The target was a DUF3791 domain-containing protein from Bacteroidales, possibly just one domain of it.

Target sequence: MSRDKYNMLQYTVALVSEFSAHFGISQQQALNYLVRFKGLAHLEEFYNILHTHSFNDSIDALAKVCRNNGGRL

Starting antibody Fv, numbered sequentially along each chain: VH: EVQLQQSGPELVKPGASVKISCKASGYTLTNYLMNWVKQSHGKNLEWIGLILSNMGFTRYNQKFKGKATLTVDKSSRTAYMELLSLTSEDSAVYYCARDDIEEVYFVVWGAGTTVTVSS VL: DIQMTQTTSSLSASLGDRVTISCRASQDISNDLHWYQQKPDGTVNLLIFYASNLQSGVPSRFSGSGSGTDYSLTISNLEQEDIATYFCQQTKEFPDTFGGGTKLEIK

The predicted pose of the binder on its target:
Amino acid sequence: MSRDKYNMLQYTVALVSEFSAHFGISQQQALNYLVRFKGLAHLEEFYNILHTHSFNDSIDALAKVCRNNGGRL
Amino acid sequence: EVQLQQSGPELVKPGASVKISCKASGYTLTNYLMNWVKQSHGKNLEWIGLILSNMGFTRYNQKFKGKATLTVDKSSRTAYMELLSLTSEDSAVYYCARDDIEEVYFVVWGAGTTVTVSS
Amino acid sequence: DIQMTQTTSSLSASLGDRVTISCRASQDISNDLHWYQQKPDGTVNLLIFYASNLQSGVPSRFSGSGSGTDYSLTISNLEQEDIATYFCQQTKEFPDTFGGGTKLEIK
């Protein structure tokens, strides 16, 4: 596994956990939600930008992407 | 088995406000979104907004901003909708309906609360 | 807002018939389309989610189809308990919007 792939996976785990805490939902709910509504796909595409932002800013961006794809949070 | 129990019918005067409730009963371990839907003339369904079951996170249909206010009491598992400055246009049946966040369709509906605004 | 149109507001059919109820969106909703049944007493049940998926406990005589802007609910072998009004709902974009409903009656 490349260092960049590993770093992205670590950031993804942390961001899902922070998203879960932000909305007070389980980590499984947060993961399923972010997968279903294209949040994780957006994270993969725009990782280079997102990981330089605060978790709160990244959560807001992911939530907006999810809403544009049928998510309700 | 999850059920949603709505408060009884309301007869109110124009200009007043009304607060209706929707209580979740049965087994549930996860948080959800409580949605509210207006049905006019036994036909037209309009989505009013949603509220997260554990906190005051809300989203509103722009049409209902200023008319409807959604709140939740997580300890009693009860969602509330308050309708302000009632007119005859607000006479309708109001439903609460639950979505399970990652499943956006409304799996469970309440039986409806009839609000009648009389002059 | 995305407008949802059910052009047939009322439909009469006989027991055992196959009926199809149509729903059209004003723009592509990418199968974010759900079907609900409202019984005469006001009880509302989910039938179909994401255009074609049958909700648990719903009889297999109900099916959903369509894509893009055009969606259909089909009831095969119509039964007395199927007397109801049927609504489609899109959840592609806020605000959610519903079709005007199709009332199914037994003649």

All structures and effects on binding were predicted by computation, not measured.

The first mutant was VL K92S in CDR-L3, where the lysine only grazed target R67, N68 and G70. Honestly, it looked like a wash in prediction against the reference, meaning the best design so far, here the starting Fv. Serine made no lasting contact, and the lysine had probably contributed little. The reference stayed.

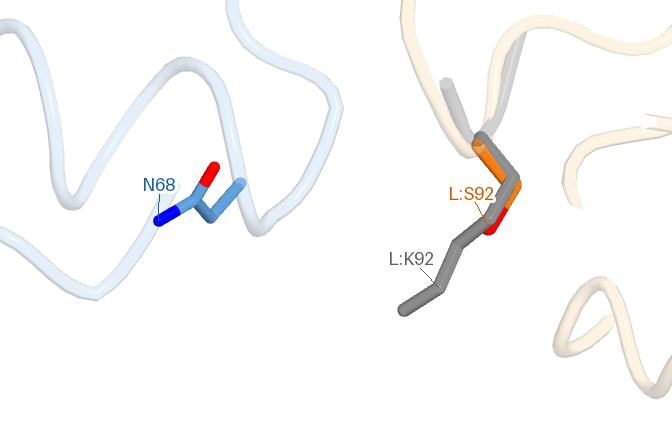
VL K92S near target N68, with the old side chain gray, the new one orange and the target blue. In every panel, a dashed line is a polar contact in that particular model; only those that persist from model to model count as bonds in the text.

VH E102N changed a CDR-H3 glutamate that lay against target N32 and Y33 and hydrogen-bonded to R36 through its own backbone. Under this mutation, the predicted interface became neither stronger nor weaker. Asparagine preserved those contacts and added a hydrogen bond to the Y33 backbone, so the negative charge seemed dispensable. The mutation was not kept.

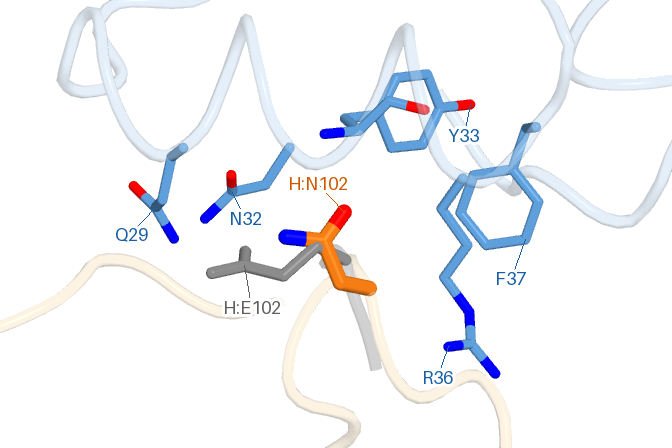
VH E102N with target Q29, N32, Y33, R36 and F37.

Next came VH R59S + VH D99T + VL F94W. VH R59 had rested against the like-charged target R67, while VH D99 formed a salt bridge with target R72 and VL F94 packed against it. With these mutations, the modelled interaction was severely undermined. No reliable binding pose emerged, leaving no contacts to interpret. Removing a charge partner and adding bulk around R72 may have been too much, but no single mutation could be blamed. All were dropped.

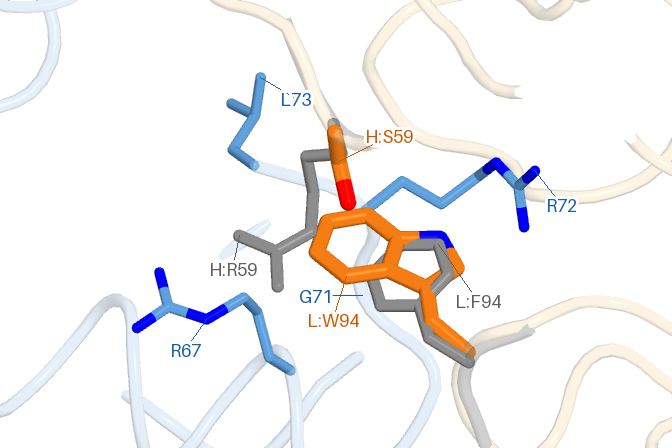
VL F94W and VH R59S laid onto the reference pose, with target R67, G71, R72 and L73.

VL K92R returned to the lysine that skimmed target R67, N68 and G70. This variant's predicted engagement with the target intensified. Arginine settled against target N69. Its long reach and broad, flat guanidinium group probably allowed a contact that neither lysine nor serine could sustain. This mutant became the reference.

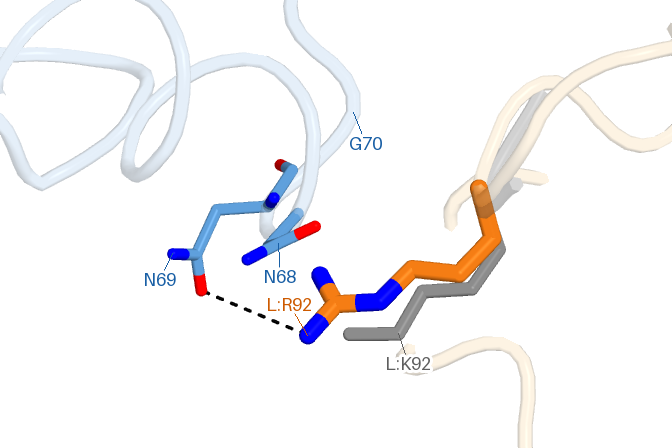
VL K92R with target N68, N69 and G70.

In VH L50P + VH F57S + VL D96N, the original leucine had touched target R72, the phenylalanine had covered F23 and L73, and the aspartate had formed a salt bridge with R72. The computed verdict was neutral. All those contacts vanished or became marginal, as did VH L33 with target L73, VL R92 with N69 and VL F94 with R72. However, VH W47 now met R72 and VH E103 formed a salt bridge with target R36, which may have compensated. The reference was unchanged.

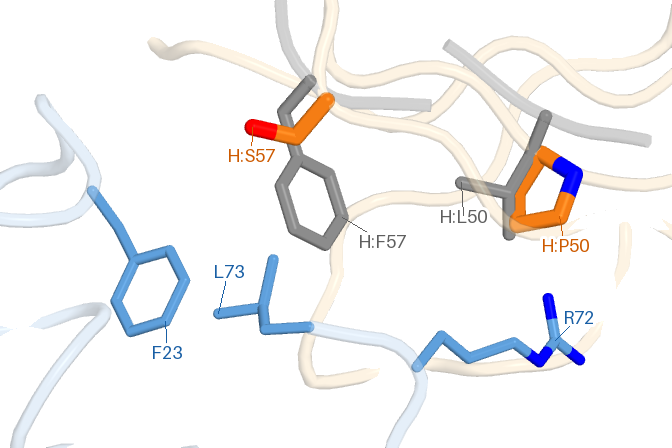
VH F57S and VH L50P with target F23, R72 and L73.

VL Y50F + VL D96S altered a CDR-L2 tyrosine that brushed target R36 and F37, along with the aspartate paired with target R72. Predicted affinity for the target worsened. Phenylalanine packed against R36, but serine hardly reached R72. VH D99 also lost its salt bridge to R72, and VH T30 left target Q29. Leaving R72 without an acidic partner was a plausible cause, though the missing tyrosine hydroxyl could also have mattered. Neither mutation was kept.

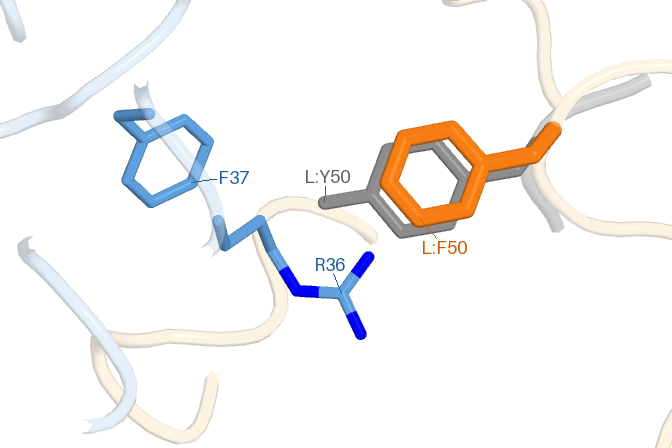
VL Y50F with target R36 and F37.

VH M55R replaced a CDR-H2 methionine that leaned on target F23. This mutant looked like an improvement in prediction. The arginine itself held no consistent contact. Elsewhere, VH N31 gained target I25 and VL F94 gained R67, while VH T30, L33 and V104 lost target Q29, L73 and F37, respectively. These shifts did not clearly explain the gain. The mutant became the reference.

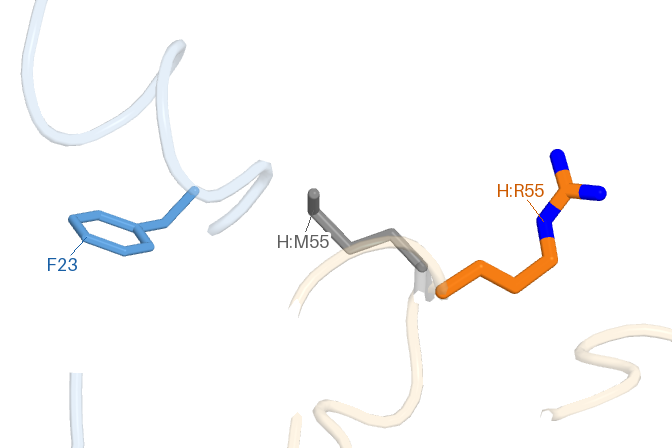
VH M55R beside target F23.

VH E103Q + VL F94L combined changes in both CDR3 loops. The glutamate had only brushed target R36, and the phenylalanine had packed against target R67 and R72. Under this pair, the modelled interface became stronger. Glutamine remained at the fringe of R36, and leucine touched R67 and R72 only lightly. With no new contact to point to, the reason was unclear, and neither mutation could be credited alone. Both entered the reference.

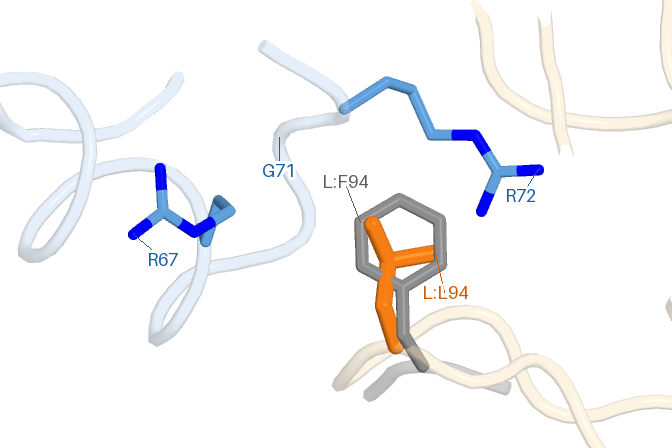
VL F94L with target R67, G71 and R72.

VH N31Y + VH F106K changed a CDR-H1 asparagine that lay against target Q29 and hydrogen-bonded to it, and a CDR-H3 phenylalanine at the edge of target R72. Due to these mutations, the predicted interaction was undermined. Tyrosine packed on target I25 and bonded to Q29 through its own backbone, while lysine made no stable contact. VH L52 gained I25 and VL L94 gained R72, but VH E102 lost its backbone bond to target R36. That loss, or a positive charge near R72, may have outweighed the added packing. The pair was discarded.

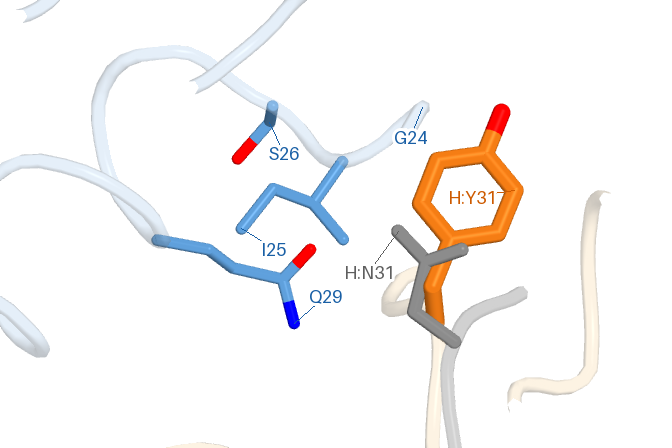
VH N31Y with target G24, I25, S26 and Q29.

VH N31S + VH N54S + VH V104T introduced small hydroxyl side chains. VH N31 had bonded to target Q29, VH N54 to the backbone of F23 and G24, and VH V104 had packed against R72. The variant's engagement likely remained steady, by the prediction. VH S31 contacted target G24, I25 and Q29, VH S54 retained the backbone bonds and nestled against G24, and VH T104 touched F37 as well as R72. VH T30, VH R55 and VL Y50 also gained packing, without net benefit. Small polar residues seemed able to do similar work here, and the reference stayed.

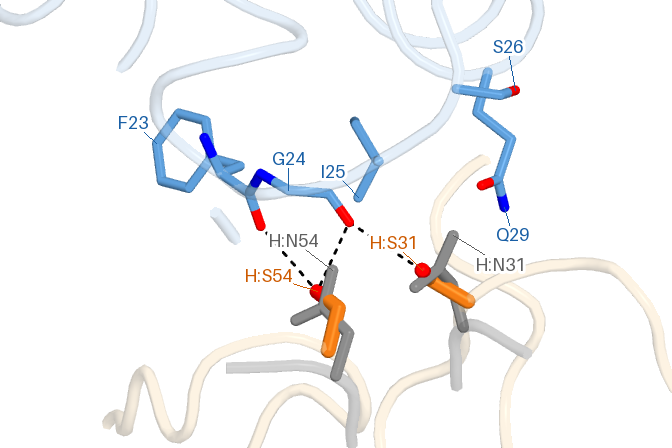
VH N31S and VH N54S with target F23, G24, I25, S26 and Q29.

VH E102D shortened the glutamate that touched target N32 and bonded to R36 through its backbone. The predicted verdict was neutral. Aspartate kept both contacts and added target Y33. Elsewhere, VH N31 and R55 rearranged their contacts, and VL Y50 lost a hydrogen bond to R36. Glutamate, asparagine and aspartate had all performed alike, probably because the bond from this position to R36 used the main chain. The mutation was not retained.

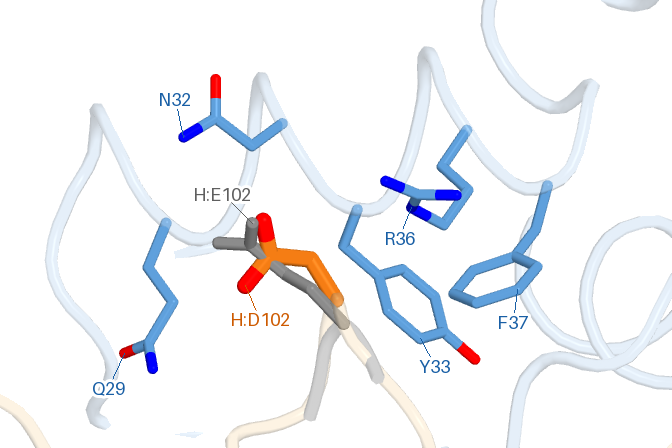
VH E102D with target Q29, N32, Y33, R36 and F37.

In VH N54S + VH F57I + VH D99S, the asparagine had bonded to the backbone of target F23 and G24, the phenylalanine had covered F23 and L73, and the aspartate had paired with R72. Predicted affinity improved. VH S54 kept the backbone bonds and fitted against G24, and VH I57 held on to F23. VH L52 took over L73, VH R55 packed on F23, and VH E102 packed on target R36. VH S99 made no lasting contact and VH N35 lost its bond to R72, but the VL D96 salt bridge remained. A closer CDR-H2 fit may have outweighed those losses, although VH N54S had already appeared in a neutral combination. All three mutations entered the reference.

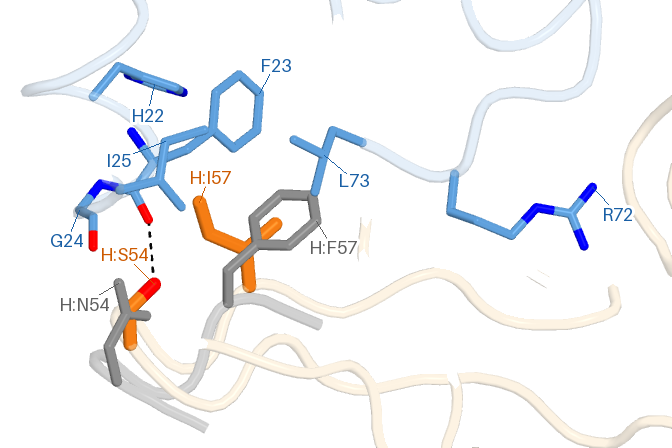
VH N54S and VH F57I with target H22, F23, G24, I25, R72 and L73.

VL R92S + VL L94Y + VL D96S reworked CDR-L3. The arginine had packed against target N69 and hydrogen-bonded to it, with a backbone-to-backbone bond to G70. The leucine had rested on target R72, and the aspartate had formed its salt bridge. Honestly, this mutant looked like a large step backward in prediction. Tyrosine packed against R67 and R72, but both serines barely reached the target. VH N31 also lost target I25, and VH E102 lost its packing on R36. Giving up the N69 contact together with the last acidic partner of R72 probably did the damage. The mutant was dropped.

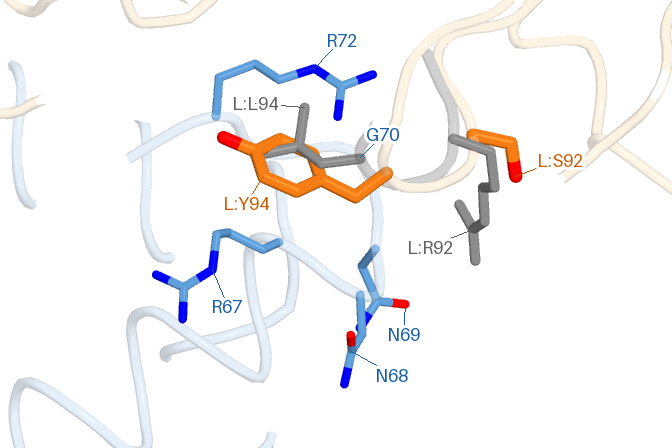
VL R92S and VL L94Y with target R67, N68, N69, G70 and R72.

VH T28I changed a CDR-H1 threonine with no regular target contact. Under this mutation, the computed interface became neither stronger nor weaker. Isoleucine found no partner either, and VH I101 lost target L73 without evident cost. The position was probably too far away to matter, and the reference stayed.

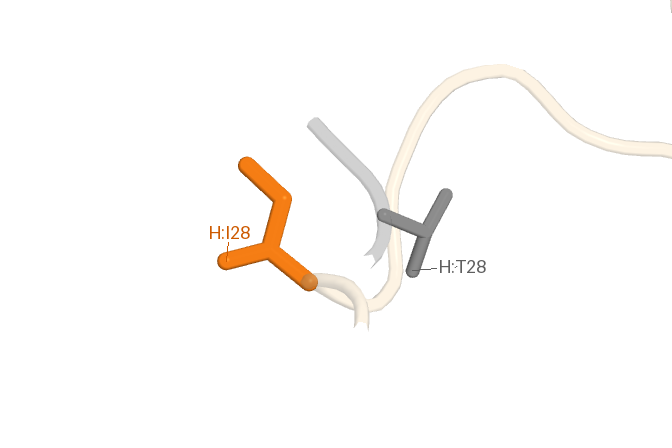
VH T28I, with the old binder laid onto the new pose and no target residue close enough to draw.

VL S30D placed a charge in CDR-L1, where the serine had no persistent contact with the target. The predicted interaction was undisturbed. Aspartate also stayed clear, apparently too distant to pair with any of the target's arginines. It was not kept.

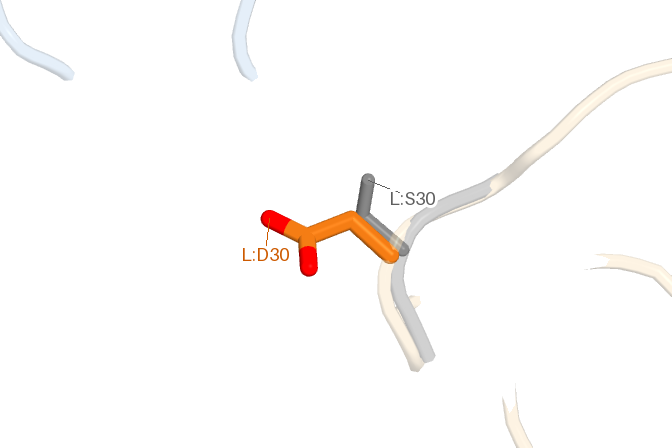
VL S30D, with no target residue close enough to draw.

VH L52Y + VH R55N + VH I57Y reshaped CDR-H2. All three original residues had packed against target F23, with the leucine also touching L73, and the arginine touching G24 and bonding to the A21 backbone. The variant's predicted engagement faded sharply. VH Y52 met target I25 instead, VH N55 bonded to the F23 backbone, and VH Y57 still touched F23. VH N31 lost I25 and VH S54 lost its packing on G24. The bulky tyrosines and the loss of arginine's reach may together have spoiled the loop's fit. The reference stayed.

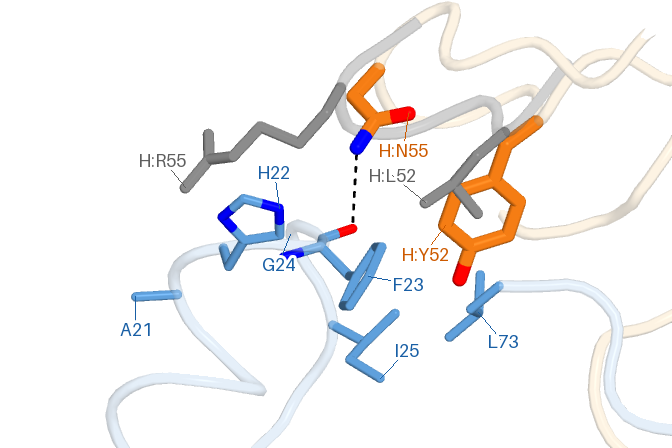
VH R55N and VH L52Y with target A21, H22, F23, G24, I25 and L73.

VL E93K reversed the charge of a CDR-L3 residue that only skimmed target R67 and R72. The computed verdict was neutral. Lysine lay against target N68, and the lack of effect suggested that charge mattered little at this peripheral position. The mutation was not kept.

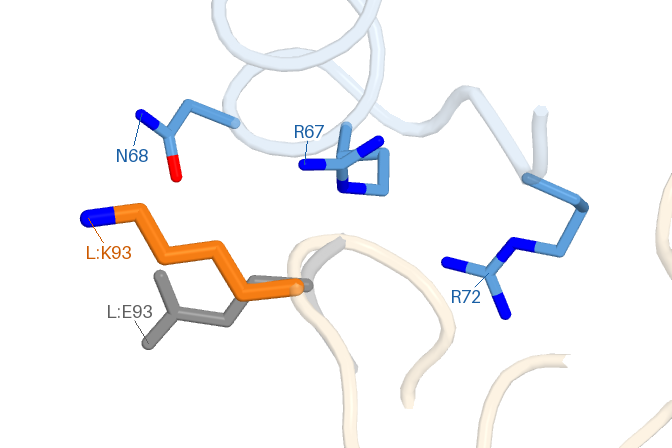
VL E93K with target R67, N68 and R72.

The best design overall carried VH N54S + M55R + F57I + D99S + E103Q and VL K92R + F94L. It was predicted to bind far better than the starting Fv, with a confidently modelled interface.

Final sequence: VH: EVQLQQSGPELVKPGASVKISCKASGYTLTNYLMNWVKQSHGKNLEWIGLILSSRGITRYNQKFKGKATLTVDKSSRTAYMELLSLTSEDSAVYYCARSDIEQVYFVVWGAGTTVTVSS VL: DIQMTQTTSSLSASLGDRVTISCRASQDISNDLHWYQQKPDGTVNLLIFYASNLQSGVPSRFSGSGSGTDYSLTISNLEQEDIATYFCQQTRELPDTFGGGTKLEIK

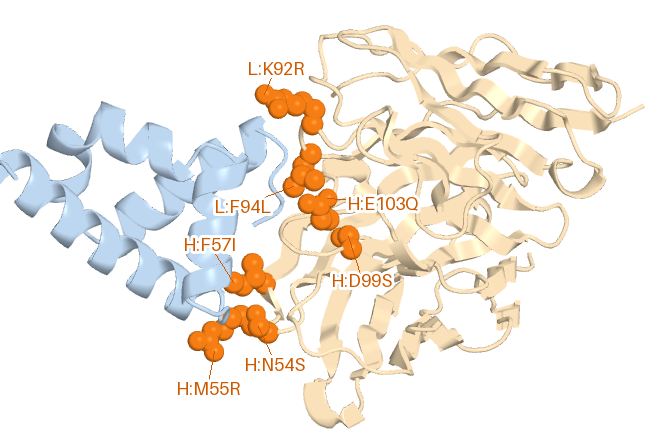
The final complex, with the target pale blue, the binder pale orange and side chains that differ from the start as orange spheres.

The predictions favored a binder that surrounded target R72 with aliphatic side chains (VH L33, L50, V104 and VL L94), a backbone hydrogen bond from VL T91, and an acidic partner at VL D96. One nearby acid could be given up in some combinations, but both modelled poses that left R72 without a salt bridge fared worse. Beside this site, arginine at VL 92 reached target N69 and was favored over lysine.

Around target F23, I25 and L73, the predictions favored medium-sized hydrophobic residues at VH L52, I57 and I101. The exposed backbone of target A21, F23 and G24 suited hydrogen-bond donors, with small polar residues at VH 31 and 54 and arginine at VH 55. Target R36 was held by VL Y50 and the backbone of VH 102, where several polar side chains served equally well.

Changes at VH 28, VL 30 and VL 93 offered no predicted benefit. The combinations to avoid were those that stripped CDR-L3 of its arginine and aspartate, or brought tyrosines into CDR-H2 while removing its arginine. VH R59S + VH D99T + VL F94W was also strongly disfavored, so the like-charge contact between VH R59 and target R67 could not be assumed safe to remove.